# Replacing Side Chains Against an Acidic Loop: A Minibinder Studied One Variant at a Time

Which part of the target does the binder cover? It covers a patch where exposed strands meet loops rich in aspartate, with tryptophans close by. Negative charge and flat aromatic surface therefore sit side by side. The target is a DUF4367 domain-containing protein from Veillonella, and the sequence shown may be only one of its domains. The binder is a minibinder of 64 residues.

Every structure and every outcome here is computed by a structure prediction model; no assay has measured any of it.

Target sequence: MDIIRVELEEKYIADAEPREECIAFSVYIKSGDFSGRGTFVYTVNEFRELISQLKLIYITLDGEVRIAYDDSDDYVHIICNSYGHIKVEAQLGGSWRDNWVKLLLNTDQTVLNDVIQQCNSILKK

Starting binder sequence: VSDLDEHVERFAALTGLDDREIVRQYLAYYFSTGRLRNDAEARAYLDRIETYPAFRDRVRRRLA

Predicted starting complex, target first:
């Protein structure tokens, strides 16, 4: 069974200017017997934008969004291809010259809605 | 990737890293995982390294 989970790891205020509130969150993906977890850090505003992009894909059945940040090799790329078919491509747990996993899954709007709801929950915490 | 040598040279020049083979392995890794999907994304990545000294320093440390 294929799973995408988004979980809050920490909220904190950045040390560097501008001192924005930040969300450290993880993405866990399981596809068959393969799974991985990556950690990402966004400002609250970037995280709200991520949610908006996911909702737009959900409503329009079109578009793509990429979860990534500069301090990590990891990424999650979510692409909606038409008729509600969603492709997810990810590298998780990535560390140059160490262990990492590449994951591909084909899913639908149900999983996307779950991701959106999990992200909304993180904002409320 | 047909432009990989070009990216390796630019990466090395921007970061001051002398070891072309390490730089090549790192960029090949990013292409193989899909972190960089094509030459345009590689150029954008290198543009960010050129633009942001803090990012450049972190990349340099990662490969040191």
């Amino acid at each position: 069974m294929d799973i995408i989970r988004v979980e809050l790891e920490e909220k904190y205020i950045a040390d560097a200017e501008p001192r924005e509130e930040c969300i450290a969150f993880s993405v866990y993906i399981k596809s068959g017997d393969f799974s991985g977890r990556g950690t990402f850090v966004y400002t609250v505003n970037e995280f709200r934008e991520l949610i908006s992009q996911l909702k737009l894909i959900y409503i329009t059945l079109d578009g793509e969004v990429r979860i990534a940040y500069d301090d990590s090799d990891d990424y999650v790329h979510i692409i909606c291809n038409s008729y509600g078919h969603i492709k997810v491509e990810a590298q998780l747990g990535g560390s140059w010259r160490d262990n990492w996993v590449k994951l591909l899954l084909n899913t639908d709007q149900t999983v996307l809605n779950d991701v959106i709801q999990q992200c909304n929950s993180i904002l409320k915490k | 990737v047909s432009d990989l040598d070009e990216h390796v040279e630019r990466f090395a020049a921007l970061t001051g890293l002398d070891d072309r083979e390490i730089v090549r392995q790192y960029l090949a890794y990013y292409f193989s995982t899909g972190r960089l999907r094509n030459d345009a994304e590689a150029r954008a990545y290198l543009d960010r390294i050129e633009t942001y000294p803090a990012f450049r320093d972190r990349v340099r440390r990662r490969l040191a």

## How the starting design sits

What does the binder place on this patch? Helix 2 brings Q25, Y26 and Y29 to the target's W96, while Y29 and Y30 also reach D73. T33 sits beside the target's Q91 and W100. The following loop, with G34, R35 and R37, runs along the target's strands near E64, R66, Y75 and H77. From helices 3 and 4, the binder's R48, R58 and R62 form salt bridges with the target's D70, D71 and D73.

Each variant below starts from the best design so far, called the incumbent. A variant that ranks better becomes the new incumbent.

## R35->L/R37->L

What if two loop arginines both become leucine? R35 hydrogen-bonds through its side chain to the backbone of the target's Y69, S72 and D73 and lies against Y75. R37 forms a salt bridge with E64 and a hydrogen bond with H77, though it also sits near the like-charged R66.

The variant ranks far worse, and the starting design remains the incumbent. The model finds no confident placement, so there are no new contacts to read. Leucine can offer neither charge nor side-chain hydrogen bonds, which probably matters here, but the pair cannot show which loss counts more.

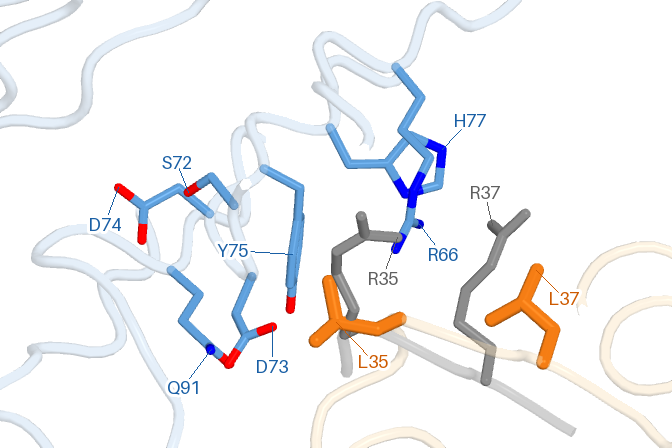
Close-up of R35->L and R37->L, with the old side chains in gray, the new ones in orange and target residues including R66, D73, Y75 and H77 in blue. These views use one predicted model apiece and draw its polar contacts as dashes; the text goes by what most predictions agree on, which may be fewer bonds.

## Y30->R/R35->W

What if helix 2 gains an arginine while the loop trades one for tryptophan? Y30 hydrogen-bonds to the target's D73 and rests on it. R35 has the backbone and Y75 contacts described above.

This variant ranks better and becomes the incumbent. R30 now forms a salt bridge with D73. W35 lies against D70, D73 and Y75, and its side chain hydrogen-bonds to the backbone of S72 and D74. A positive charge facing an aspartate and an aromatic ring beside a tyrosine both suit this patch, so either replacement, or both, may be responsible.

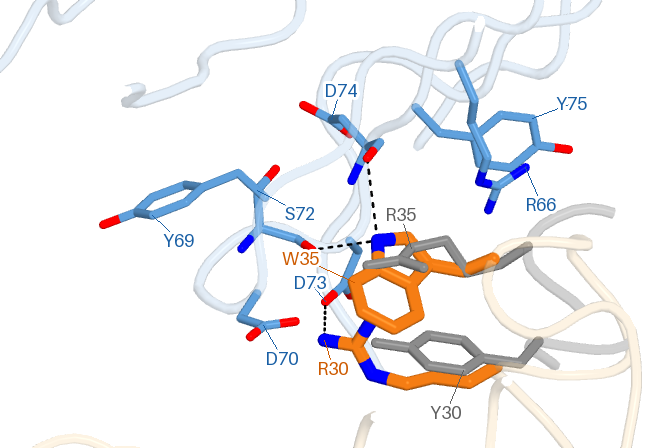
Close-up of R35->W and Y30->R, with target residues including D70, D73, D74 and Y75.

## Y26->F

Does the tyrosine at position 26 need its hydroxyl group? Y26 lies on the target's W96 and makes no other listed contact.

The predicted effect of this single replacement is positive, and the variant becomes the incumbent. F26 keeps the same contact with W96. Elsewhere, the binder's R30 adds a hydrogen bond to the backbone of D70 and a closer fit against D73, and Y45 now touches D70. A likely reason is that the less polar phenylalanine is more at ease against tryptophan.

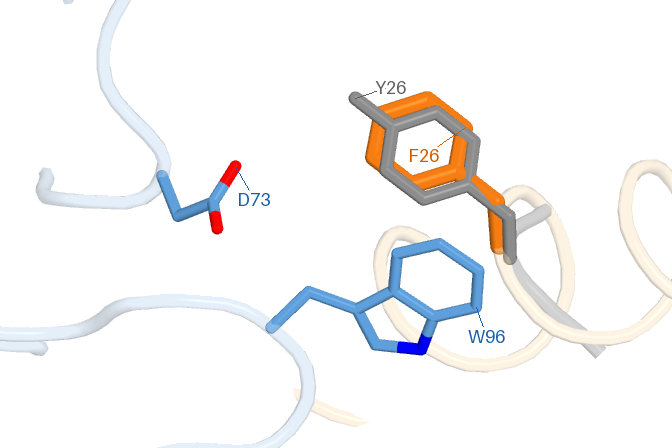
Close-up of Y26->F, with target residues D73 and W96.

## R30->K/T33->W

Can lysine stand in for R30 while T33 becomes a tryptophan? R30 holds D73 through a salt bridge and hydrogen-bonds to the backbone of D70. T33 hydrogen-bonds to Q91, rests on Q91 and W100, and uses its backbone to bond with Y75 and K102.

Together the replacements are expected to reduce affinity greatly, and the incumbent stays. No reliable pose emerges. Lysine keeps the positive charge, so the much larger tryptophan is the likelier problem, although this pair alone cannot prove it.

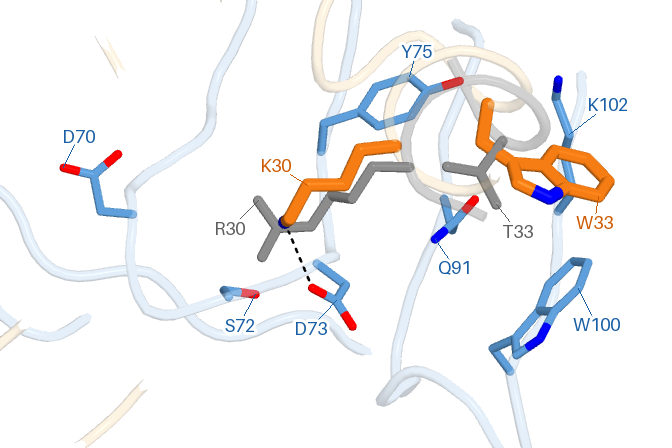
Close-up of T33->W and R30->K, with target residues including D70, D73, Q91, W100 and K102.

## Q25->A/R62->L

What happens when two polar side chains are cut back to nonpolar ones? In the incumbent, Q25 hydrogen-bonds to the target's R97, and R62 forms a salt bridge with D73.

The variant ranks far worse, so the incumbent is unchanged. The model cannot place the binder with confidence. Neither alanine nor leucine can replace the polar contact it removes, which is a plausible cause, but the two losses arrive together and cannot be weighed separately.

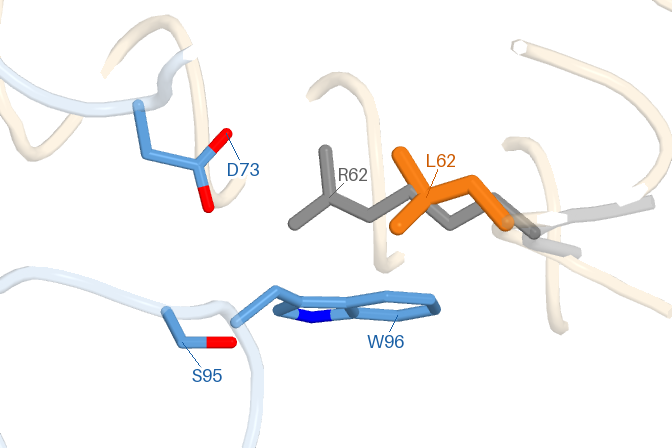
Close-up of R62->L, the variant laid onto the earlier design's pose, with target residues D73, S95 and W96.

## Q25->V

And if position 25 changes alone, to valine? The residue at stake is again Q25, with its hydrogen bond to the target's R97.

The predicted effect is strongly negative, and the incumbent holds its place. Again the model offers no dependable pose. Because nothing else changes, the result points to position 25 itself. Valine has no polar group to offer R97, which is the likely reason and would apply to alanine as well.

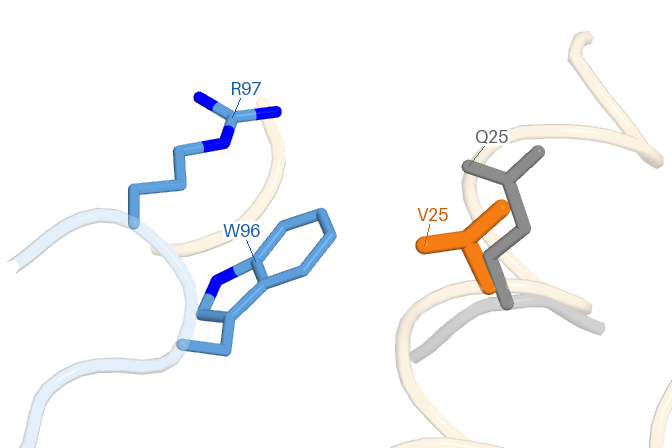
Close-up of Q25->V, with target residues W96 and R97.

## G34->E/L63->V

Can the loop glycine carry a side chain while L63 is trimmed to valine? G34 makes a backbone hydrogen bond to the target's R66. L63, on helix 4, rests on W96.

This variant is expected to have far lower affinity, and the incumbent stays. No trustworthy arrangement is predicted. Glutamate's charge ought to suit R66, so charge does not readily explain the result. The added bulk where glycine had none is a likelier cause, but the change at L63 leaves the matter open.

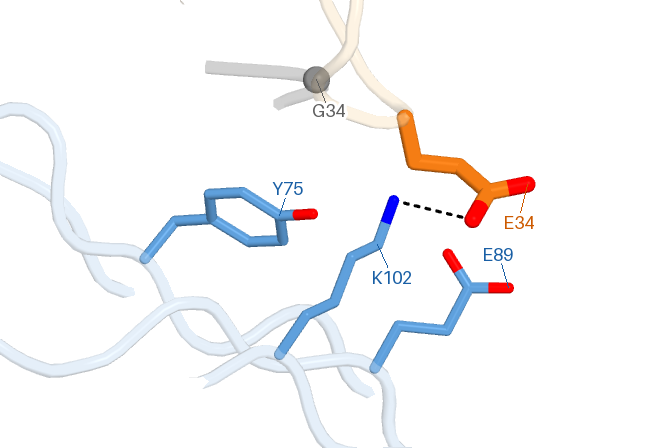
Close-up of G34->E, with target residues Y75, E89 and K102.

## Y29->F/F55->L

What if position 29 loses its hydroxyl group and position 55 its aromatic ring? Y29 lies against the target's D73 and W96 and hydrogen-bonds to Q91. F55 touches D70 and D71.

The variant ranks better and becomes the incumbent. F29 gives up the bond to Q91 but now rests on D73, S95, W96 and W100, while L55 keeps only D70. The wider contact between a nonpolar ring and two tryptophans may repay the lost hydrogen bond. The share due to L55 is unknown.

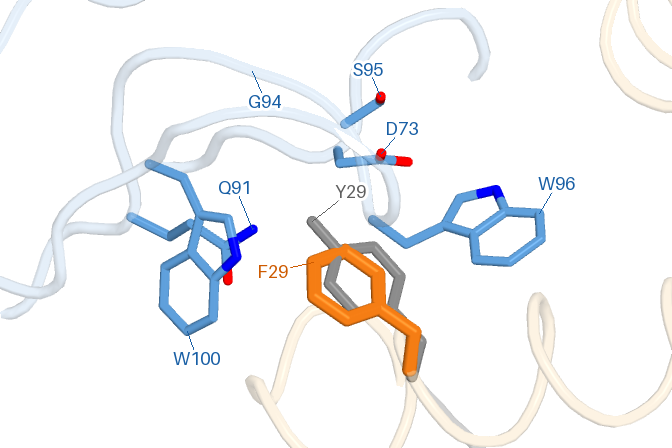
Close-up of Y29->F, with target residues including D73, Q91, S95, W96 and W100.

## S2->P/I22->V

What do a proline near the start of the chain and a smaller residue on helix 2 do together? S2 has no lasting contact with the target. I22 lies on W96.

The pair ranks far worse, leaving the incumbent in place. The whole pose shifts: P2 still has no steady contact, and V22 loses W96. Valine is only slightly smaller than isoleucine, so its size alone seems a weak explanation, and the contacts do not settle which replacement moves the binder.

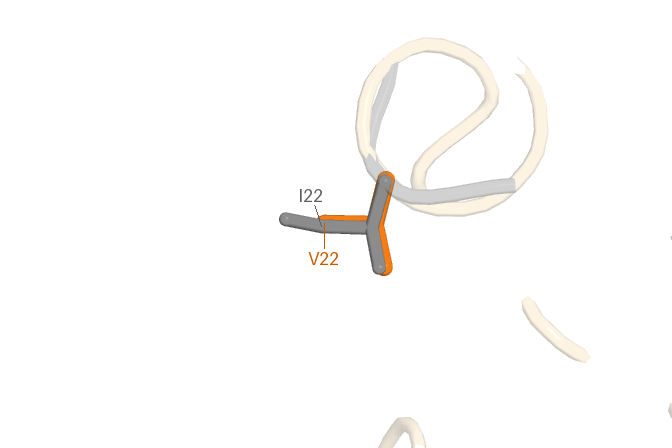
Close-up of I22->V, the old binder laid onto the new pose, with no target residue close enough to be drawn.

## F29->Y/R37->D

What if tyrosine returns to position 29 while R37 has its charge reversed? F29 lies against the target's D73, S95, W96 and W100. R37 now rests on R66, despite their like charges.

The predicted effect is strongly negative, and the incumbent remains. No confident pose is found. Tyrosine occupied position 29 in earlier incumbents, so suspicion leans toward R37->D. Yet aspartate should suit R66 by charge, and the contacts do not explain why it would fail.

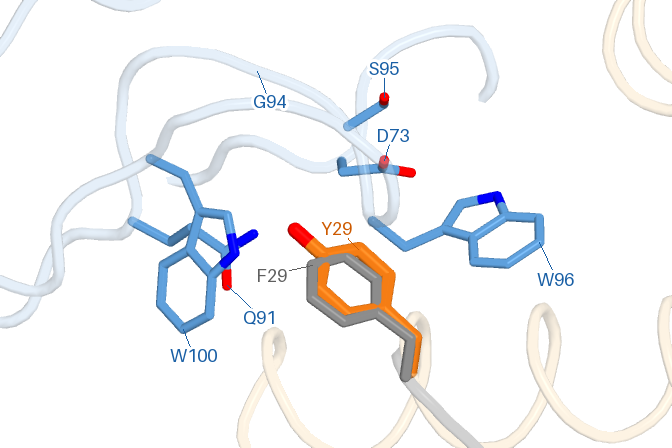
Close-up of F29->Y, the variant laid onto the earlier design's pose, with target residues including D73, Q91, W96 and W100.

## I22->V

What does the valine at position 22 do on its own? I22 rests on the target's W96.

It ranks about level with the incumbent, which therefore stays. V22 keeps the contact with W96, probably because both side chains are nonpolar and similar in size. This also sheds light on the earlier S2->P/I22->V variant: valine alone does little harm, so the proline, or the combination, is the likelier source of that decline.

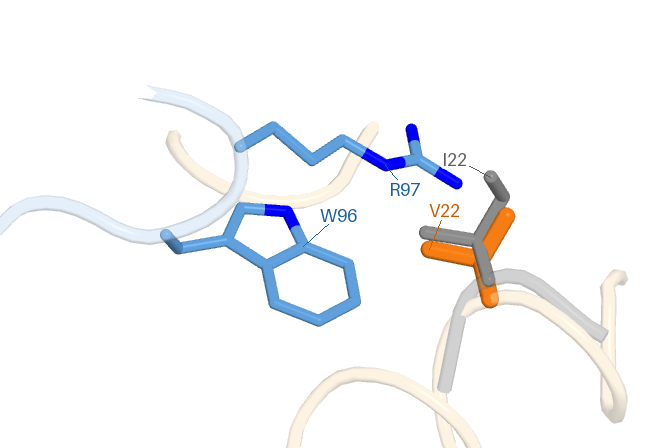
Close-up of I22->V, with target residues W96 and R97.

## T33->M

Can T33 become a longer, nonpolar side chain? T33 hydrogen-bonds to the target's Q91, rests on Q91 and W100, and bonds through its backbone to Y75 and K102.

This lone replacement is expected to reduce affinity greatly, and the incumbent is kept. The model no longer settles on a pose. Methionine is larger and has no hydroxyl group for Q91, so lost polarity, added size or both may be to blame. Here the effect belongs to position 33 alone.

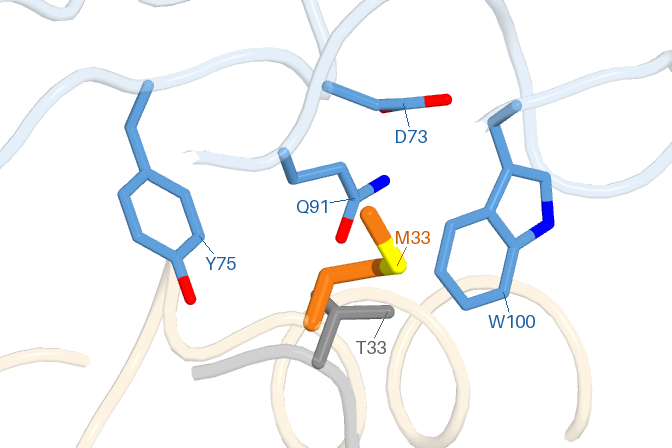
Close-up of T33->M, the variant laid onto the earlier design's pose, with target residues D73, Y75, Q91 and W100.

## T33->S/Y45->N

Is a hydroxyl group enough at position 33, if Y45 also becomes asparagine? T33 has the contacts just described, and Y45, on helix 3, lies against the target's D70.

The variant ranks far worse and the incumbent stands. Once more, no firm placement results. Serine keeps the hydroxyl group but lacks threonine's methyl group, so that small nonpolar part may matter too. The loss of the aromatic ring at position 45 is an equally open explanation.

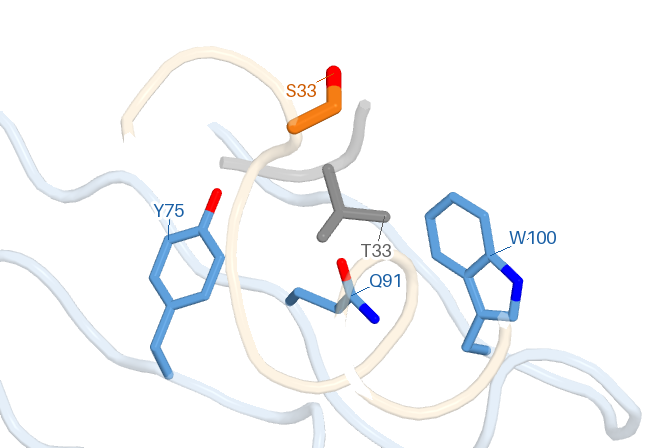
Close-up of T33->S, the variant laid onto the earlier design's pose, with target residues Y75, Q91 and W100.

## R62->E/L55->M

What if R62 turns from positive to negative while L55 becomes methionine? R62 forms a salt bridge with the target's D73, and L55 rests on D70.

The predicted effect is strongly negative, so the incumbent does not change. M55 still rests on D70, but E62 has only a faint contact with R97. A negative side chain facing an aspartate-rich loop is the likely trouble, though the methionine is not cleared.

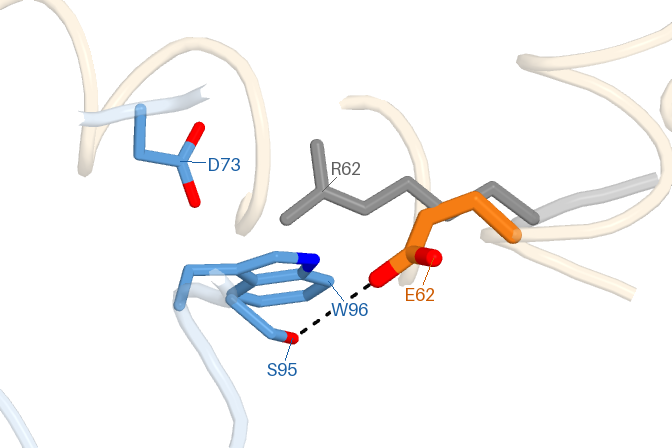
Close-up of R62->E, with target residues D73, S95 and W96.

## F29->L/T33->V

Can smaller or less polar residues serve at both 29 and 33? F29 lies against the target's D73, S95, W96 and W100, and T33 keeps its bonds to Q91, Y75 and K102.

The pair ranks far worse, and the incumbent stays. No convincing pose comes out. Valine is close to threonine in size but has no hydroxyl group, while leucine has no aromatic ring. Either loss could weaken the fit, and the pair does not separate them.

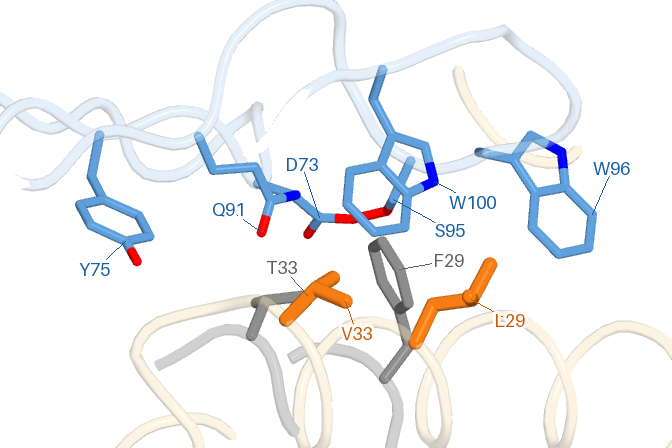
Close-up of T33->V and F29->L, with target residues including D73, Q91, W96 and W100.

## W35->R/E41->D

What if arginine goes back into position 35, alongside a shorter acid at 41? W35 lies against the target's D70, D73 and Y75 and hydrogen-bonds to the backbone of S72 and D74. E41 has no steady contact.

The variant is expected to have much lower affinity, and the incumbent is retained. Yet R35 makes plenty of contacts: side-chain hydrogen bonds to the backbone of Y69, S72 and D74, and packing against D73 and Y75. F29 also reaches Q91, and D41 still touches nothing steadily. Losing tryptophan's aromatic surface is the likeliest reason, though the contacts alone would not foretell so large a drop.

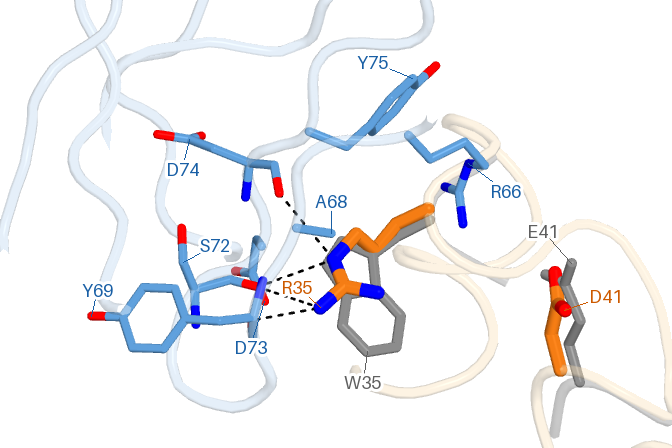
Close-up of W35->R and E41->D, with target residues including R66, Y69, S72, D73 and Y75.

## R37->Y/R62->W

Can aromatic rings replace two arginines? R37 rests on the target's R66, and R62 holds D73 in a salt bridge.

The predicted effect is strongly negative, and the incumbent keeps its place. Y37 still rests on R66, and W62 spreads over D71, S72 and D73. Contact is not missing at position 62, but charge is: neutral tryptophan cannot form a salt bridge with D73. That is a likely cause, with the part played by position 37 unresolved.

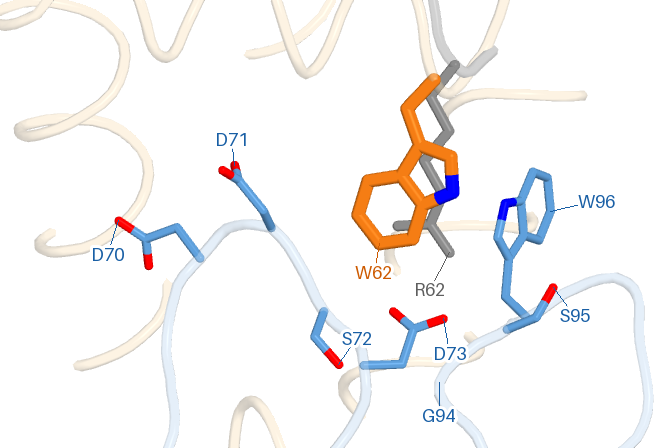
Close-up of R62->W, with target residues including D71, S72, D73 and W96.

## F29->W/T33->Y

Is there room for larger aromatic residues at 29 and 33? F29 rests on the target's D73, S95, W96 and W100, and T33 on Q91 and W100.

The variant ranks far worse, so the incumbent stays. The model gives no pose worth reading. Tyrosine has a hydroxyl group, as threonine does, but is much larger, so size is a reasonable suspect at position 33. Tryptophan's added bulk may contribute too.

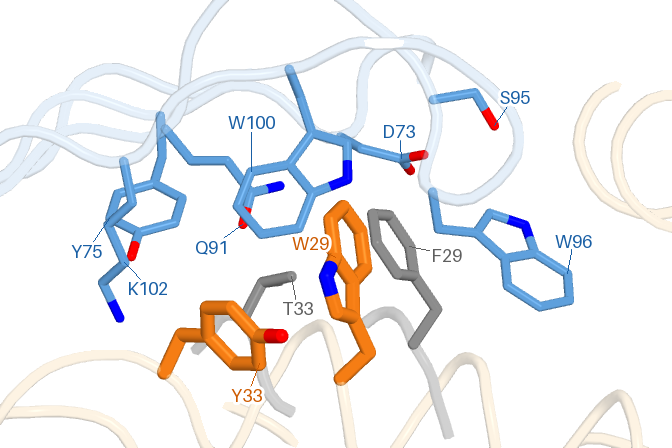
Close-up of F29->W and T33->Y, with target residues including D73, Q91, W96, W100 and K102.

## F29->W/R62->L

What if tryptophan at 29 is paired instead with leucine at 62? F29 has the same four target neighbors, and R62 has its salt bridge with D73.

This pair, too, is expected to reduce affinity greatly, and the incumbent remains. No confident pose is available. Leucine removes the charge that faces D73, a likely source of harm, but the larger ring at position 29 could share the blame.

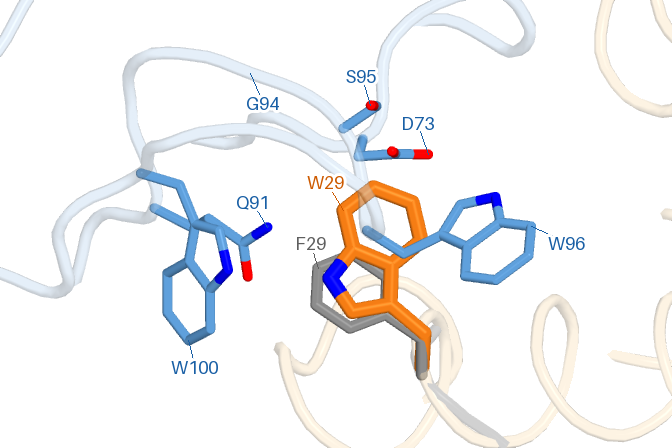
Close-up of F29->W, the variant laid onto the earlier design's pose, with target residues including D73, Q91, S95, W96 and W100.

## The best design overall

Which design comes out on top? It is the incumbent formed by Y29->F/F55->L, which also carries Y30->R, R35->W and Y26->F. It ranks far better than the starting design, and its predicted interface is confident.

Final binder sequence: VSDLDEHVERFAALTGLDDREIVRQFLAFRFSTGWLRNDAEARAYLDRIETYPALRDRVRRRLA

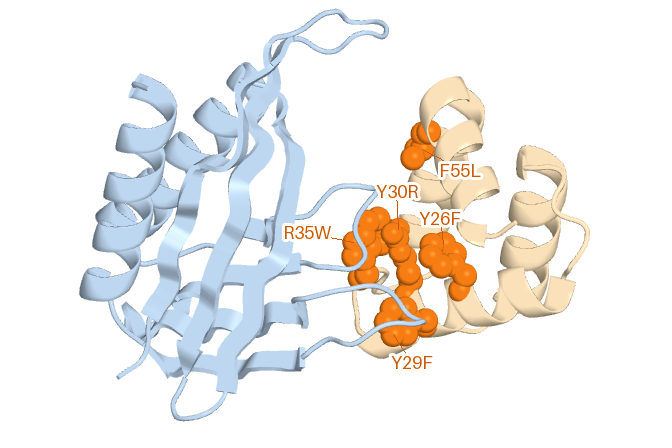
The whole final complex, with the target in pale blue, the binder in pale orange and the side chains that differ from the start as orange spheres.

## What this target wants from a binder

Where does the interface rest, according to the predictions? They favor a nonpolar face on helix 2 toward the target's W96 and W100. F26 has the clearest support, because its replacement was made alone. F29 fits the same pattern, but every change there came with another. At position 22, isoleucine and valine do about equally well.

What should flank that face? Polar Q25, near R97, is favored over valine, and alanine fared no better in a pair. T33 seems to need to be small, with both a hydroxyl and a methyl group: methionine fails alone, and tryptophan, serine, valine and tyrosine fail in pairs.

What suits the acidic loop? Positive charge is favored at position 62, near D73, where leucine, glutamate and tryptophan all accompany large declines, always with a second change. R30 suits the same aspartate, while lysine there is unresolved. R48 and R58 form salt bridges with D70 and D71 but were never varied.

And the binder's own loop? Tryptophan at 35 is favored over arginine, though never in isolation. Glycine at 34 and arginine at 37 are best kept, with less certainty about why.

What is best avoided? The predictions warn against nonpolar replacements at Q25, bulk at T33, and loss of positive charge at R62. They also advise caution with proline at position 2. A final caution is that more contacts do not guarantee a better rank: arginine at 35 and tryptophan at 62 both touch the target well in variants that rank far worse.